# Fitting a nanobody to ribosomal protein bS16

The surface this nanobody covers runs from the start of a helix, across neighbouring strands, to loops rich in lysine. It belongs to bS16, a protein of the bacterial small ribosomal subunit.

Target sequence: MLTIRLSRIGKKKKPYYRVVVIERTRPRDGRVKEAVGTYDPLKKPAEIKLDAERIKHWIGLGAQPSDTVRSFLRQQKIA

Starting nanobody: QVQLVESGGGLVQAGDSLRLACAASGITDSILVMGWFRQAPGKEREYIARINWIAGTAYYADSVKGRYTISRDNAKNTAYLQMNSLKPEDTANYYCAASLSDDVDGRPSDYDYWGQGTQVTVSS

Co-folded model of the target and the binder:
């Protein structure tokens, strides 16, 4: 099952996230299909960067966004 | 580092209501989900509810659906569990948990930080 979720890449005490398309049921090397955005919660206001065209592409192929990603999409009027 | 402190437990009568609170401190901007679990003596830890911290979407175990409500106050970094129509079988130690992932469900292994618990005792 393809999903679009947050993946933490920040260092200890510095949370920072990619928004990734990933195959949920099969952990493998290179399991991330594509990075389609970033989320920096430490910025004021929090910084959300999304690649709308790539996200729409993957949703059209059946990828399911997490609750968090769906909230981001609504905030940025992408879906 | 995230610290979670539960409060609001106590001794109540069957049919009463009780509100638990879970205050988060430390690097709380990293929290994506908050959840509640409970454990009665001699039993496995049981999932109760969870809330997505950003979206506010709530999910409930079937055993408490309709009686419990999870909510959040982002300004206070606090999650709440409102428990209504309490029964003796709700007697347990109630634990708050937090996840740094937004891909979680009701498994304890999905949660990265845990509180020490607050006891709820419901007498008949």
């Amino acid at each position: 099952m393809l999903t679009i979720r947050l993946s933490r890449i920040g260092k200890k005490k510095k949370p920072y996230y990619r928004v990734v398309v990933i195959e949920r049921t099969r952990p493998r090397d290179g399991r991330v299909k594509e990075a389609v955005g970033t989320y920096d919660p430490l910025k004021k206001p929090a910084e959300i960067k999304l690649d709308a065209e790539r996200i729409k592409h993957w949703i059209g192929l059946g990828a399911q966004p997490s609750d968090t990603v769906r909230s981001f999409l609504r905030q940025q009027k992408i879906a | 580092q995230v610290q979670l402190v539960e409060s609001g437990g106590g001794l109540v009568q069957a049919g009463d209501s009780l509100r638990l609170a879970c205050a988060a401190s430390g690097i709380t901007d990293s929290i994506l989900v908050m959840g509640w679990f409970r454990q009665a003596p001699g039993k496995e830890r049981e999932y109760i509810a969870r809330i997505n911290w950003i979206a506010g979407t709530a999910y409930y175990a079937d055993s408490v659906k309709g009686r419990y409500t999870i909510s959040r106050d982002n300004a206070k970094n606090t999650a709440y569990l409102q428990m209504n129509s309490l029964k003796p079988e709700d007697t347990a130690n109630y634990y708050c948990a937090a996840s740094l992932s937004d891909d979680v469900d009701g498994r304890p292994s999905d949660y990265d930080y845990w509180g020490q618990g607050t006891q709820v005792t419901v007498s008949s």

Every structure and binding change here comes from a computational model assessing predicted interfaces, with nothing measured. Each design makes one or two swaps in the current lead, the best binder so far, and is compared with it. Residues are numbered sequentially along each chain, without an antibody numbering scheme.

## Where CDR2 and CDR3 meet the helix

Binder A55 rests against target D67, while binder D102 hydrogen-bonds to target S66, T68 and the backbone of L6. Is complex formation favoured or disfavoured by A55V+D102Q? Strongly disfavoured, the model predicts. It finds no reliable bound arrangement, and the effects of the two swaps cannot be separated.

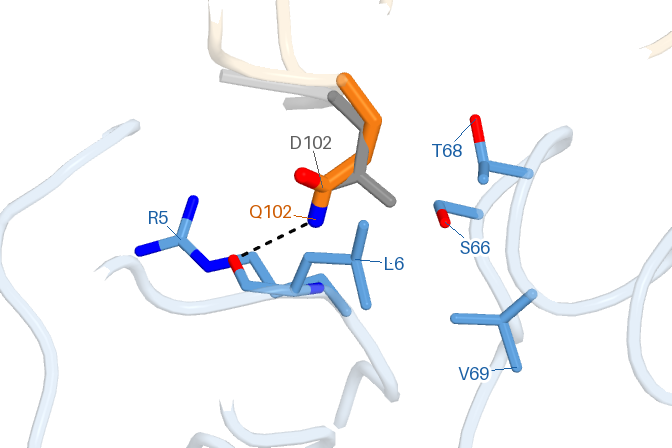
D102Q near target L6, S66 and T68, with the old side chain gray, the new one orange and target residues blue. In every panel, a dashed line is a polar contact in that particular model; only those that persist from model to model count as bonds in the text.

Binder T57 also lies against target D67. Does T57H help or harm binding? Neither, really, in the prediction, so the current lead stays. Histidine keeps that contact, and binder L100 picks up one with target R8.

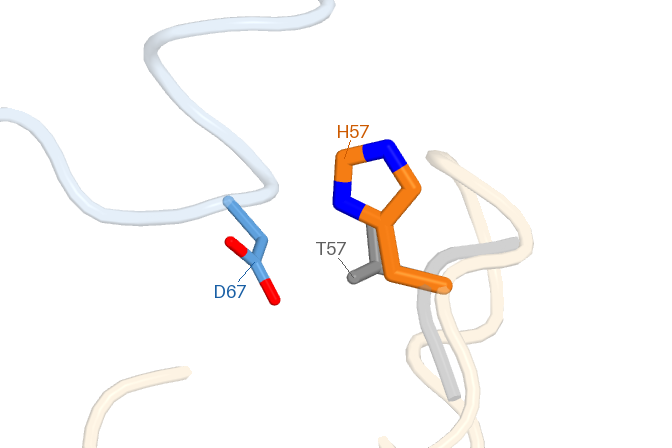
T57H beside target D67.

Could D102W, which replaces the aspartate bonded to target L6, S66 and T68, cost the binder some grip? Yes, the predicted grip loosens drastically. No convincing complex emerges, probably because tryptophan is too bulky for this polar site and cannot reproduce the bonds.

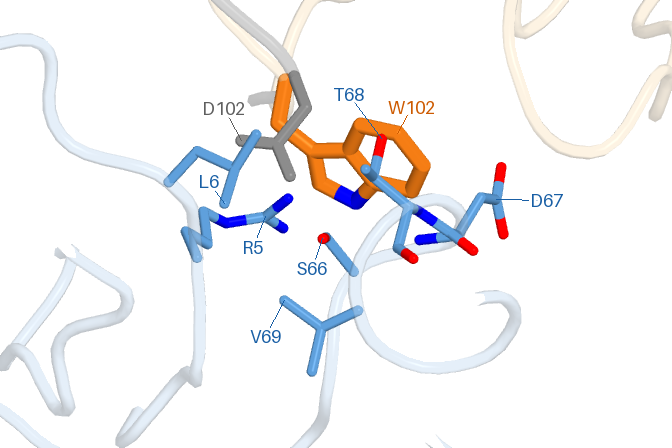
D102W laid onto the earlier pose, near target L6, S66 and T68.

Binder N52 touches target D67 and hydrogen-bonds to T68. Would N52T disrupt binding? Yes, modelled binding is badly disrupted. The binder's placement becomes uncertain, perhaps because threonine's shorter, branched side chain cannot reach target T68 as the amide does.

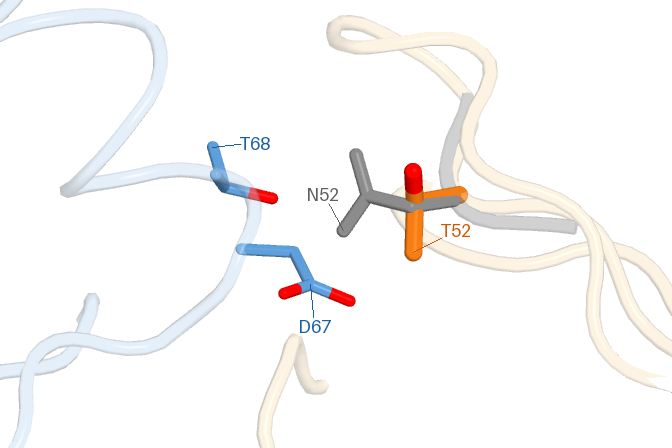
N52T beside target D67 and T68.

D102S puts a small hydroxyl where the carboxylate meets target L6, S66 and T68. Does that favour or disfavour the complex? It is predicted to disfavour it heavily. The model cannot place the binder with confidence, suggesting that being small and polar is not enough here.

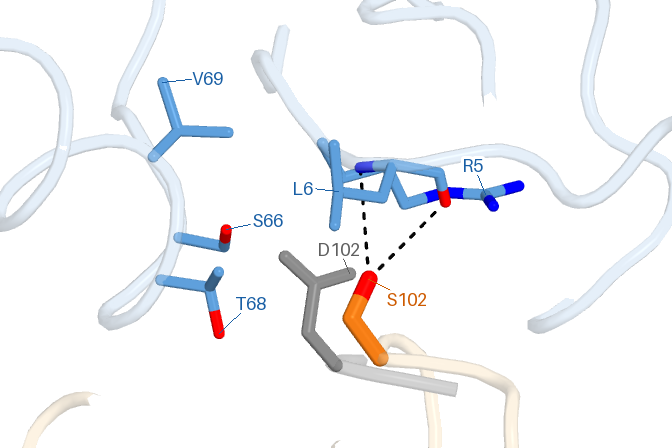
D102S near target L6, S66 and T68.

Next to binder D102 and its hydrogen bonds, D103 forms salt bridges with target R5 and R24. Put plainly, does D102H+D103Q help or harm? It harms predicted binding severely. There is no dependable structure to inspect, though removing both acids beside these arginines is a plausible cause.

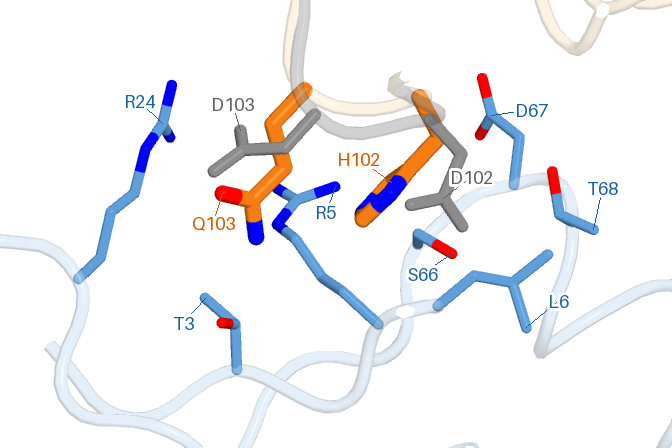
D102H+D103Q laid onto the earlier pose, near target R5, L6, R24, S66 and T68.

Binder I54 nestles against target Y39, T68 and F72. Could I54T cost some grip? No, the computed grip stays about as before, and the swap is not kept. Threonine only grazes target T68 and S71, and binder D102 loses its bond to T68. A new backbone hydrogen bond between binder L100 and target Y17 may compensate.

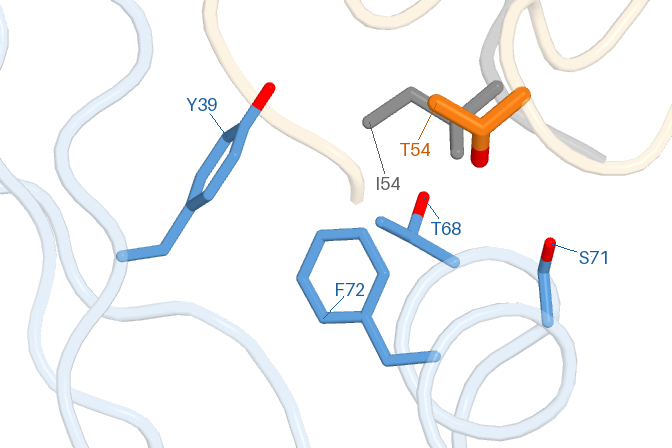
I54T among target Y39, T68, S71 and F72.

Would T57S, which trims a methyl group from a residue touching target D67, disrupt binding? No, it enhances predicted binding, and this design becomes the current lead. Serine hydrogen-bonds to D67, possibly because its hydroxyl can turn toward the carboxylate more freely.

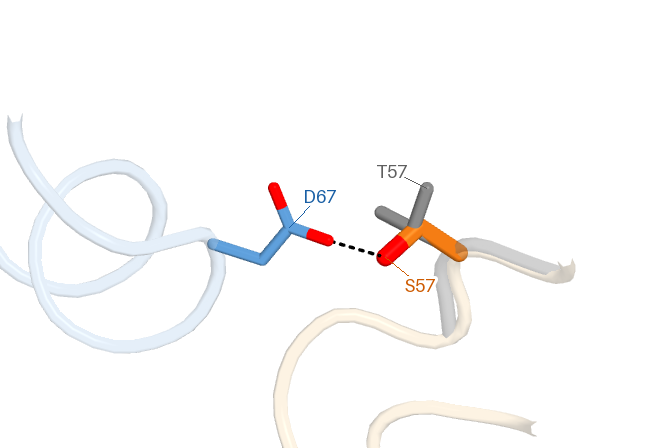
T57S beside target D67.

## CDR3 along the strands

Binder S101 only brushes target R5. Is complex formation favoured or disfavoured by S101E? Favoured, according to the model, so S101E joins T57S in the current lead. The glutamate makes only slight contact with target R8. Elsewhere, binder D29 gains a salt bridge to target K44, while binder D103 loses its bridge to R5. These contacts give no clear explanation, but extra negative charge may suit so basic a surface.

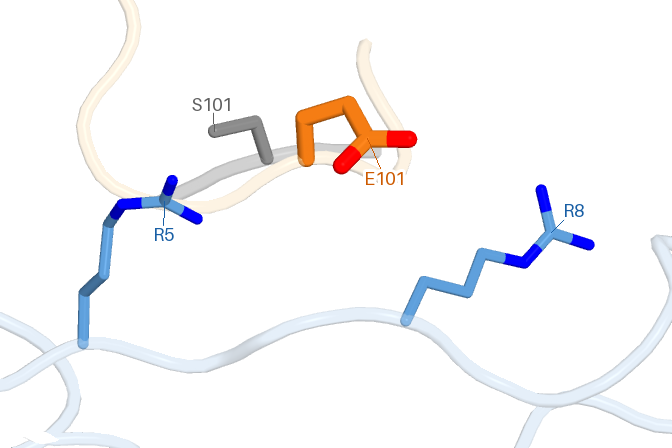
S101E near target R5 and R8.

Binder D102 now lies against target R5 and L6, with its hydrogen bonds intact. Does D102N help or harm? It does great harm to predicted binding. No trustworthy complex results, and since asparagine has nearly aspartate's shape, the site probably needs the charge and paired acceptor oxygens of a carboxylate.

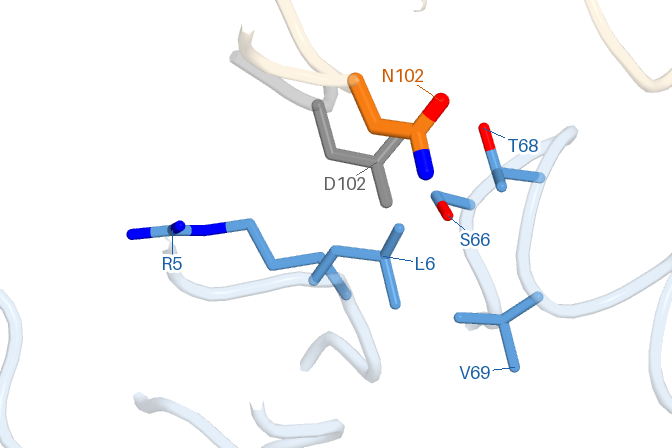
D102N laid onto the earlier pose, near target R5, L6, S66 and T68.

With binder E101 now next door, could D102S cost grip at target L6, S66 and T68? Yes, the modelled grip loosens sharply. Serine keeps the bond to the L6 backbone but loses those to S66 and T68. The start of a helix generally welcomes negative charge, and a neighbouring acid apparently cannot stand in.

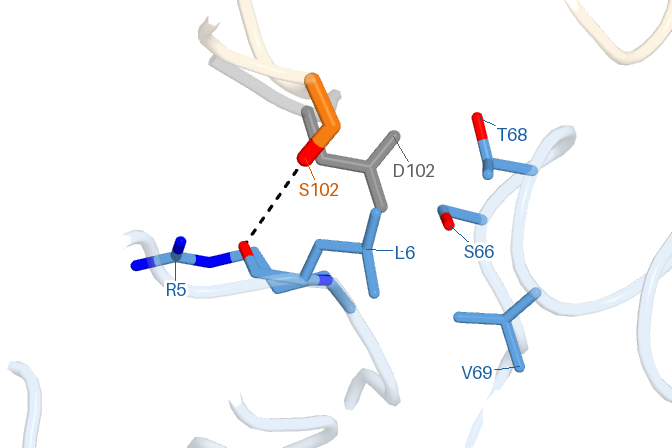
D102S among target R5, L6, S66 and T68.

## The helix aspartate and the basic patch

Binder Y59 hydrogen-bonds to target D67, while binder L100 leans on target R8 and K12 and makes a backbone hydrogen bond with Y17. Would Y59F+L100D disrupt binding? Yes, and severely, in the prediction. Phenylalanine lacks the hydroxyl and scarcely reaches D67, and the aspartate trades leucine's contacts for a salt bridge to R8. Either swap could be responsible.

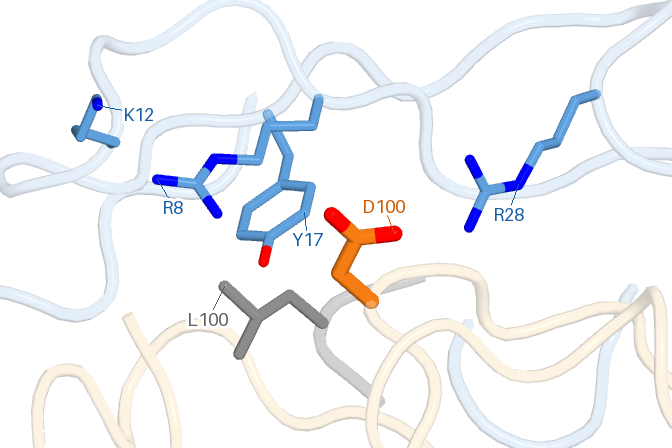
L100D near target R8, K12 and Y17.

Y59H sets a smaller ring in place of the tyrosine bonded to target D67. Is the complex favoured or disfavoured? Disfavoured, the model says. Histidine makes no lasting contact with the target, probably because it is too short to span the gap.

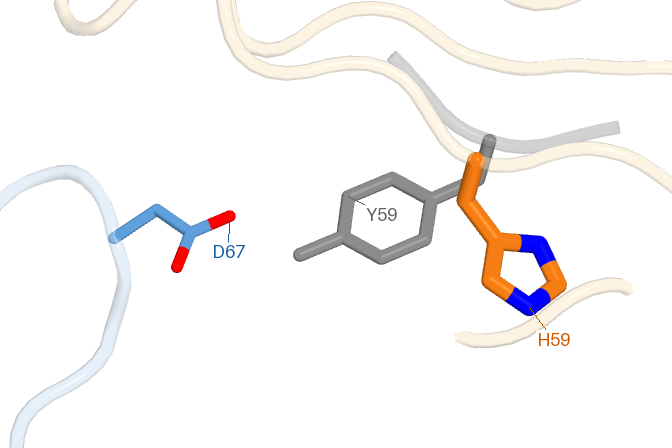
Y59H beside target D67.

Binder L100 contacts target R8, K12 and Y17, and binder D103 touches target R5 and S66 while pairing with R24. Does L100I+D103P help or harm? It harms computed binding greatly. Isoleucine has no steady partner, proline just skims S66, and the binder shifts, losing the bond from its S57 to target D67 despite new salt bridges elsewhere. Both swaps restrict the backbone, which may reshape CDR3.

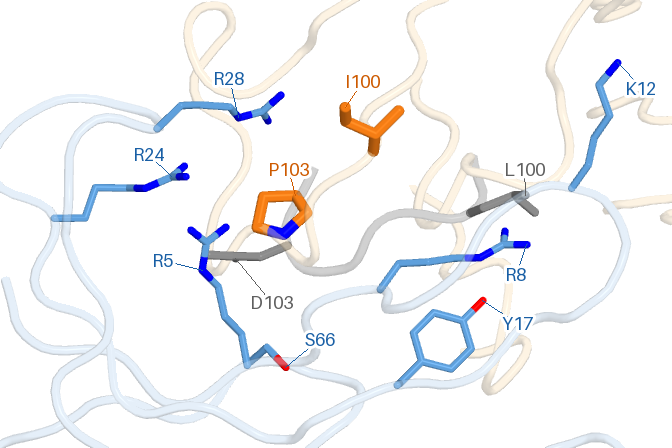
L100I+D103P near target R5, R8, K12, Y17, R24 and S66.

Could Y59N, which removes the ring that touches target D67, cost some grip? Yes, the predicted grip loosens. Asparagine finds no stable contact, and the salt bridge from binder D29 to target K44 disappears. As with histidine, a polar group seems of little use without tyrosine's reach.

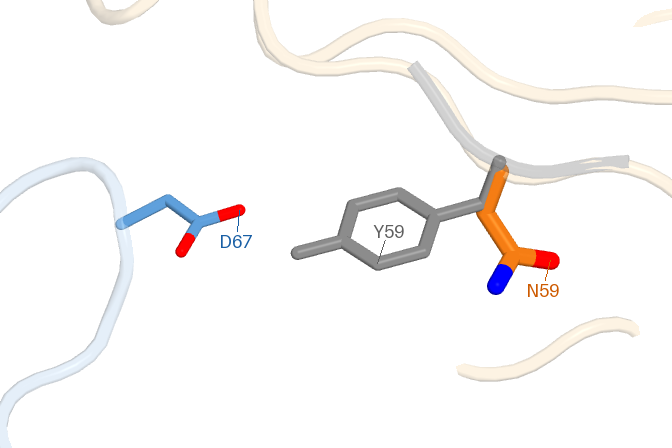
Y59N beside target D67.

## CDR1 and CDR3 across the strands and loops

Binder S30 touches target P15 and has a backbone hydrogen bond with Y17, while binder E101 sits at the edge of target R8. Would S30D+E101K disrupt binding? Yes, predicted binding suffers. The aspartate pairs with R8, but the lysine has no steady partner, and the binder moves, losing the bond from its L100 to target Y17. Repulsion of the lysine or the aspartate's pull could each explain this.

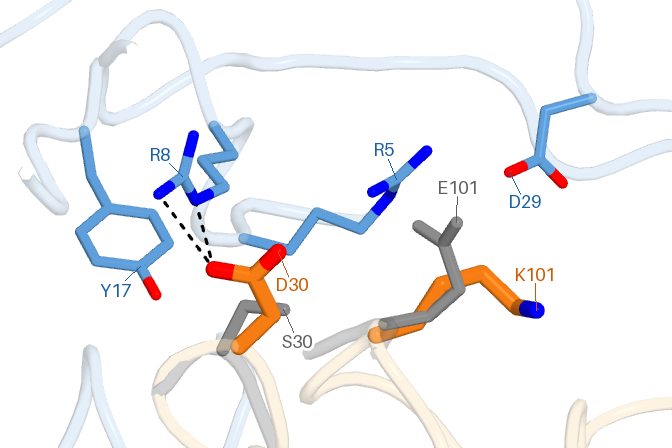
S30D+E101K near target R5, R8 and Y17, with the old binder laid onto the new pose.

S30G+D103E removes the side chain beside target P15 and lengthens the acid paired with target R24. Is complex formation favoured or disfavoured? Favoured in the model, and both swaps enter the current lead. Glycine keeps the backbone bond with target Y17, while glutamate forms its salt bridge with R5 instead of R24. Longer reach or a more flexible CDR1 may help, but neither swap is tested alone.

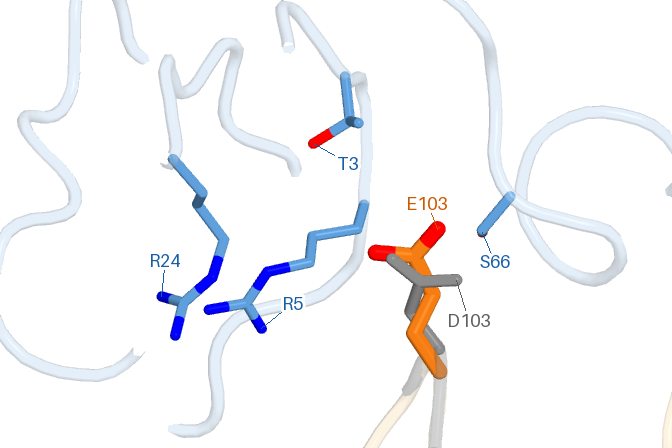
D103E near target R5, R24 and S66.

Binder L100 now rests on target K12, and binder E103 pairs with target R5. Does L100D+E103D help or harm? It harms predicted binding. Binder D100 bridges to target R8 and D103 returns to R24, but the salt bridges from binder E101 to target R8 and binder D112 to target K12 vanish. The new acid may compete with E101, though shortening position 103 could matter too.

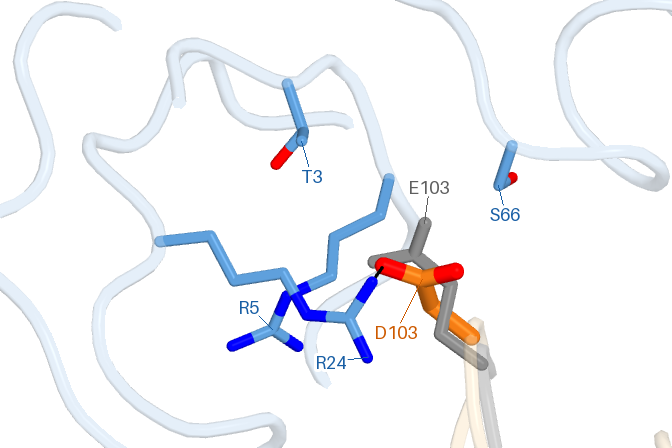
E103D near target R5, R24 and S66.

Binder G30 meets target Y17 through its backbone. Could G30H cost some grip? Yes, the modelled grip loosens. Histidine keeps that bond and adds contacts with target P15 and P41, while binder D112 loses its salt bridge to target K12. The cause is unclear, though added bulk may disturb the fit nearby.

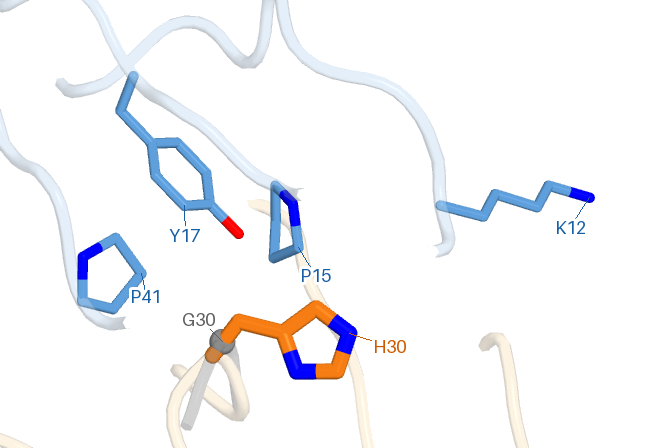
G30H among target K12, P15, Y17 and P41.

## The whole interface

The best design carries S30G+T57S+S101E+D103E. It is predicted to bind far better than the starting nanobody, with a confidently modelled interface.

Final sequence: QVQLVESGGGLVQAGDSLRLACAASGITDGILVMGWFRQAPGKEREYIARINWIAGSAYYADSVKGRYTISRDNAKNTAYLQMNSLKPEDTANYYCAASLEDEVDGRPSDYDYWGQGTQVTVSS

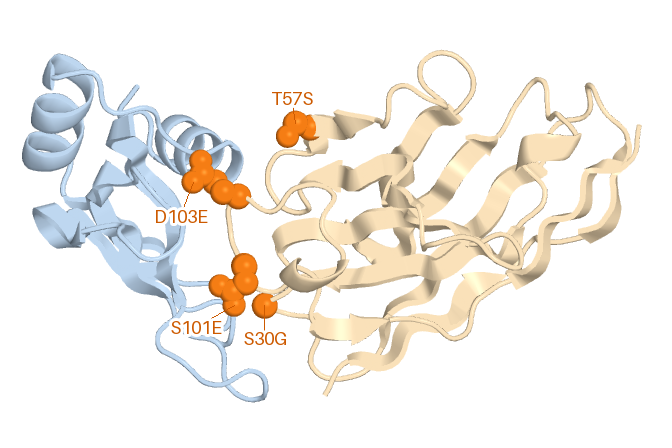
The final complex, with the target pale blue, the binder pale orange and side chains that differ from the start as orange spheres.

Above all, the predictions favour aspartate at binder position 102, bonded to target S66, T68 and the L6 backbone. Every design that replaces it fares far worse, even with asparagine. In CDR2 they favour polar side chains of suitable length: asparagine at 52 for target T68, and serine at 57 and tyrosine at 59 for target D67. Position 54 is more forgiving, accepting threonine as well as isoleucine.

Toward the basic patch, the preferred binder has glutamates at 101 and 103, facing target R8 and R5 respectively. It also has leucine at 100 and glycine at 30, both making backbone bonds with target Y17, although the evidence for 100 and 103 comes only from paired swaps.

The predictions argue against shortening binder Y59, putting threonine at 52 or adding histidine's bulk at 30, and less directly against lysine at 101 or proline at 103. Negative charge appears to suit this target when it adds to the existing contacts without displacing them.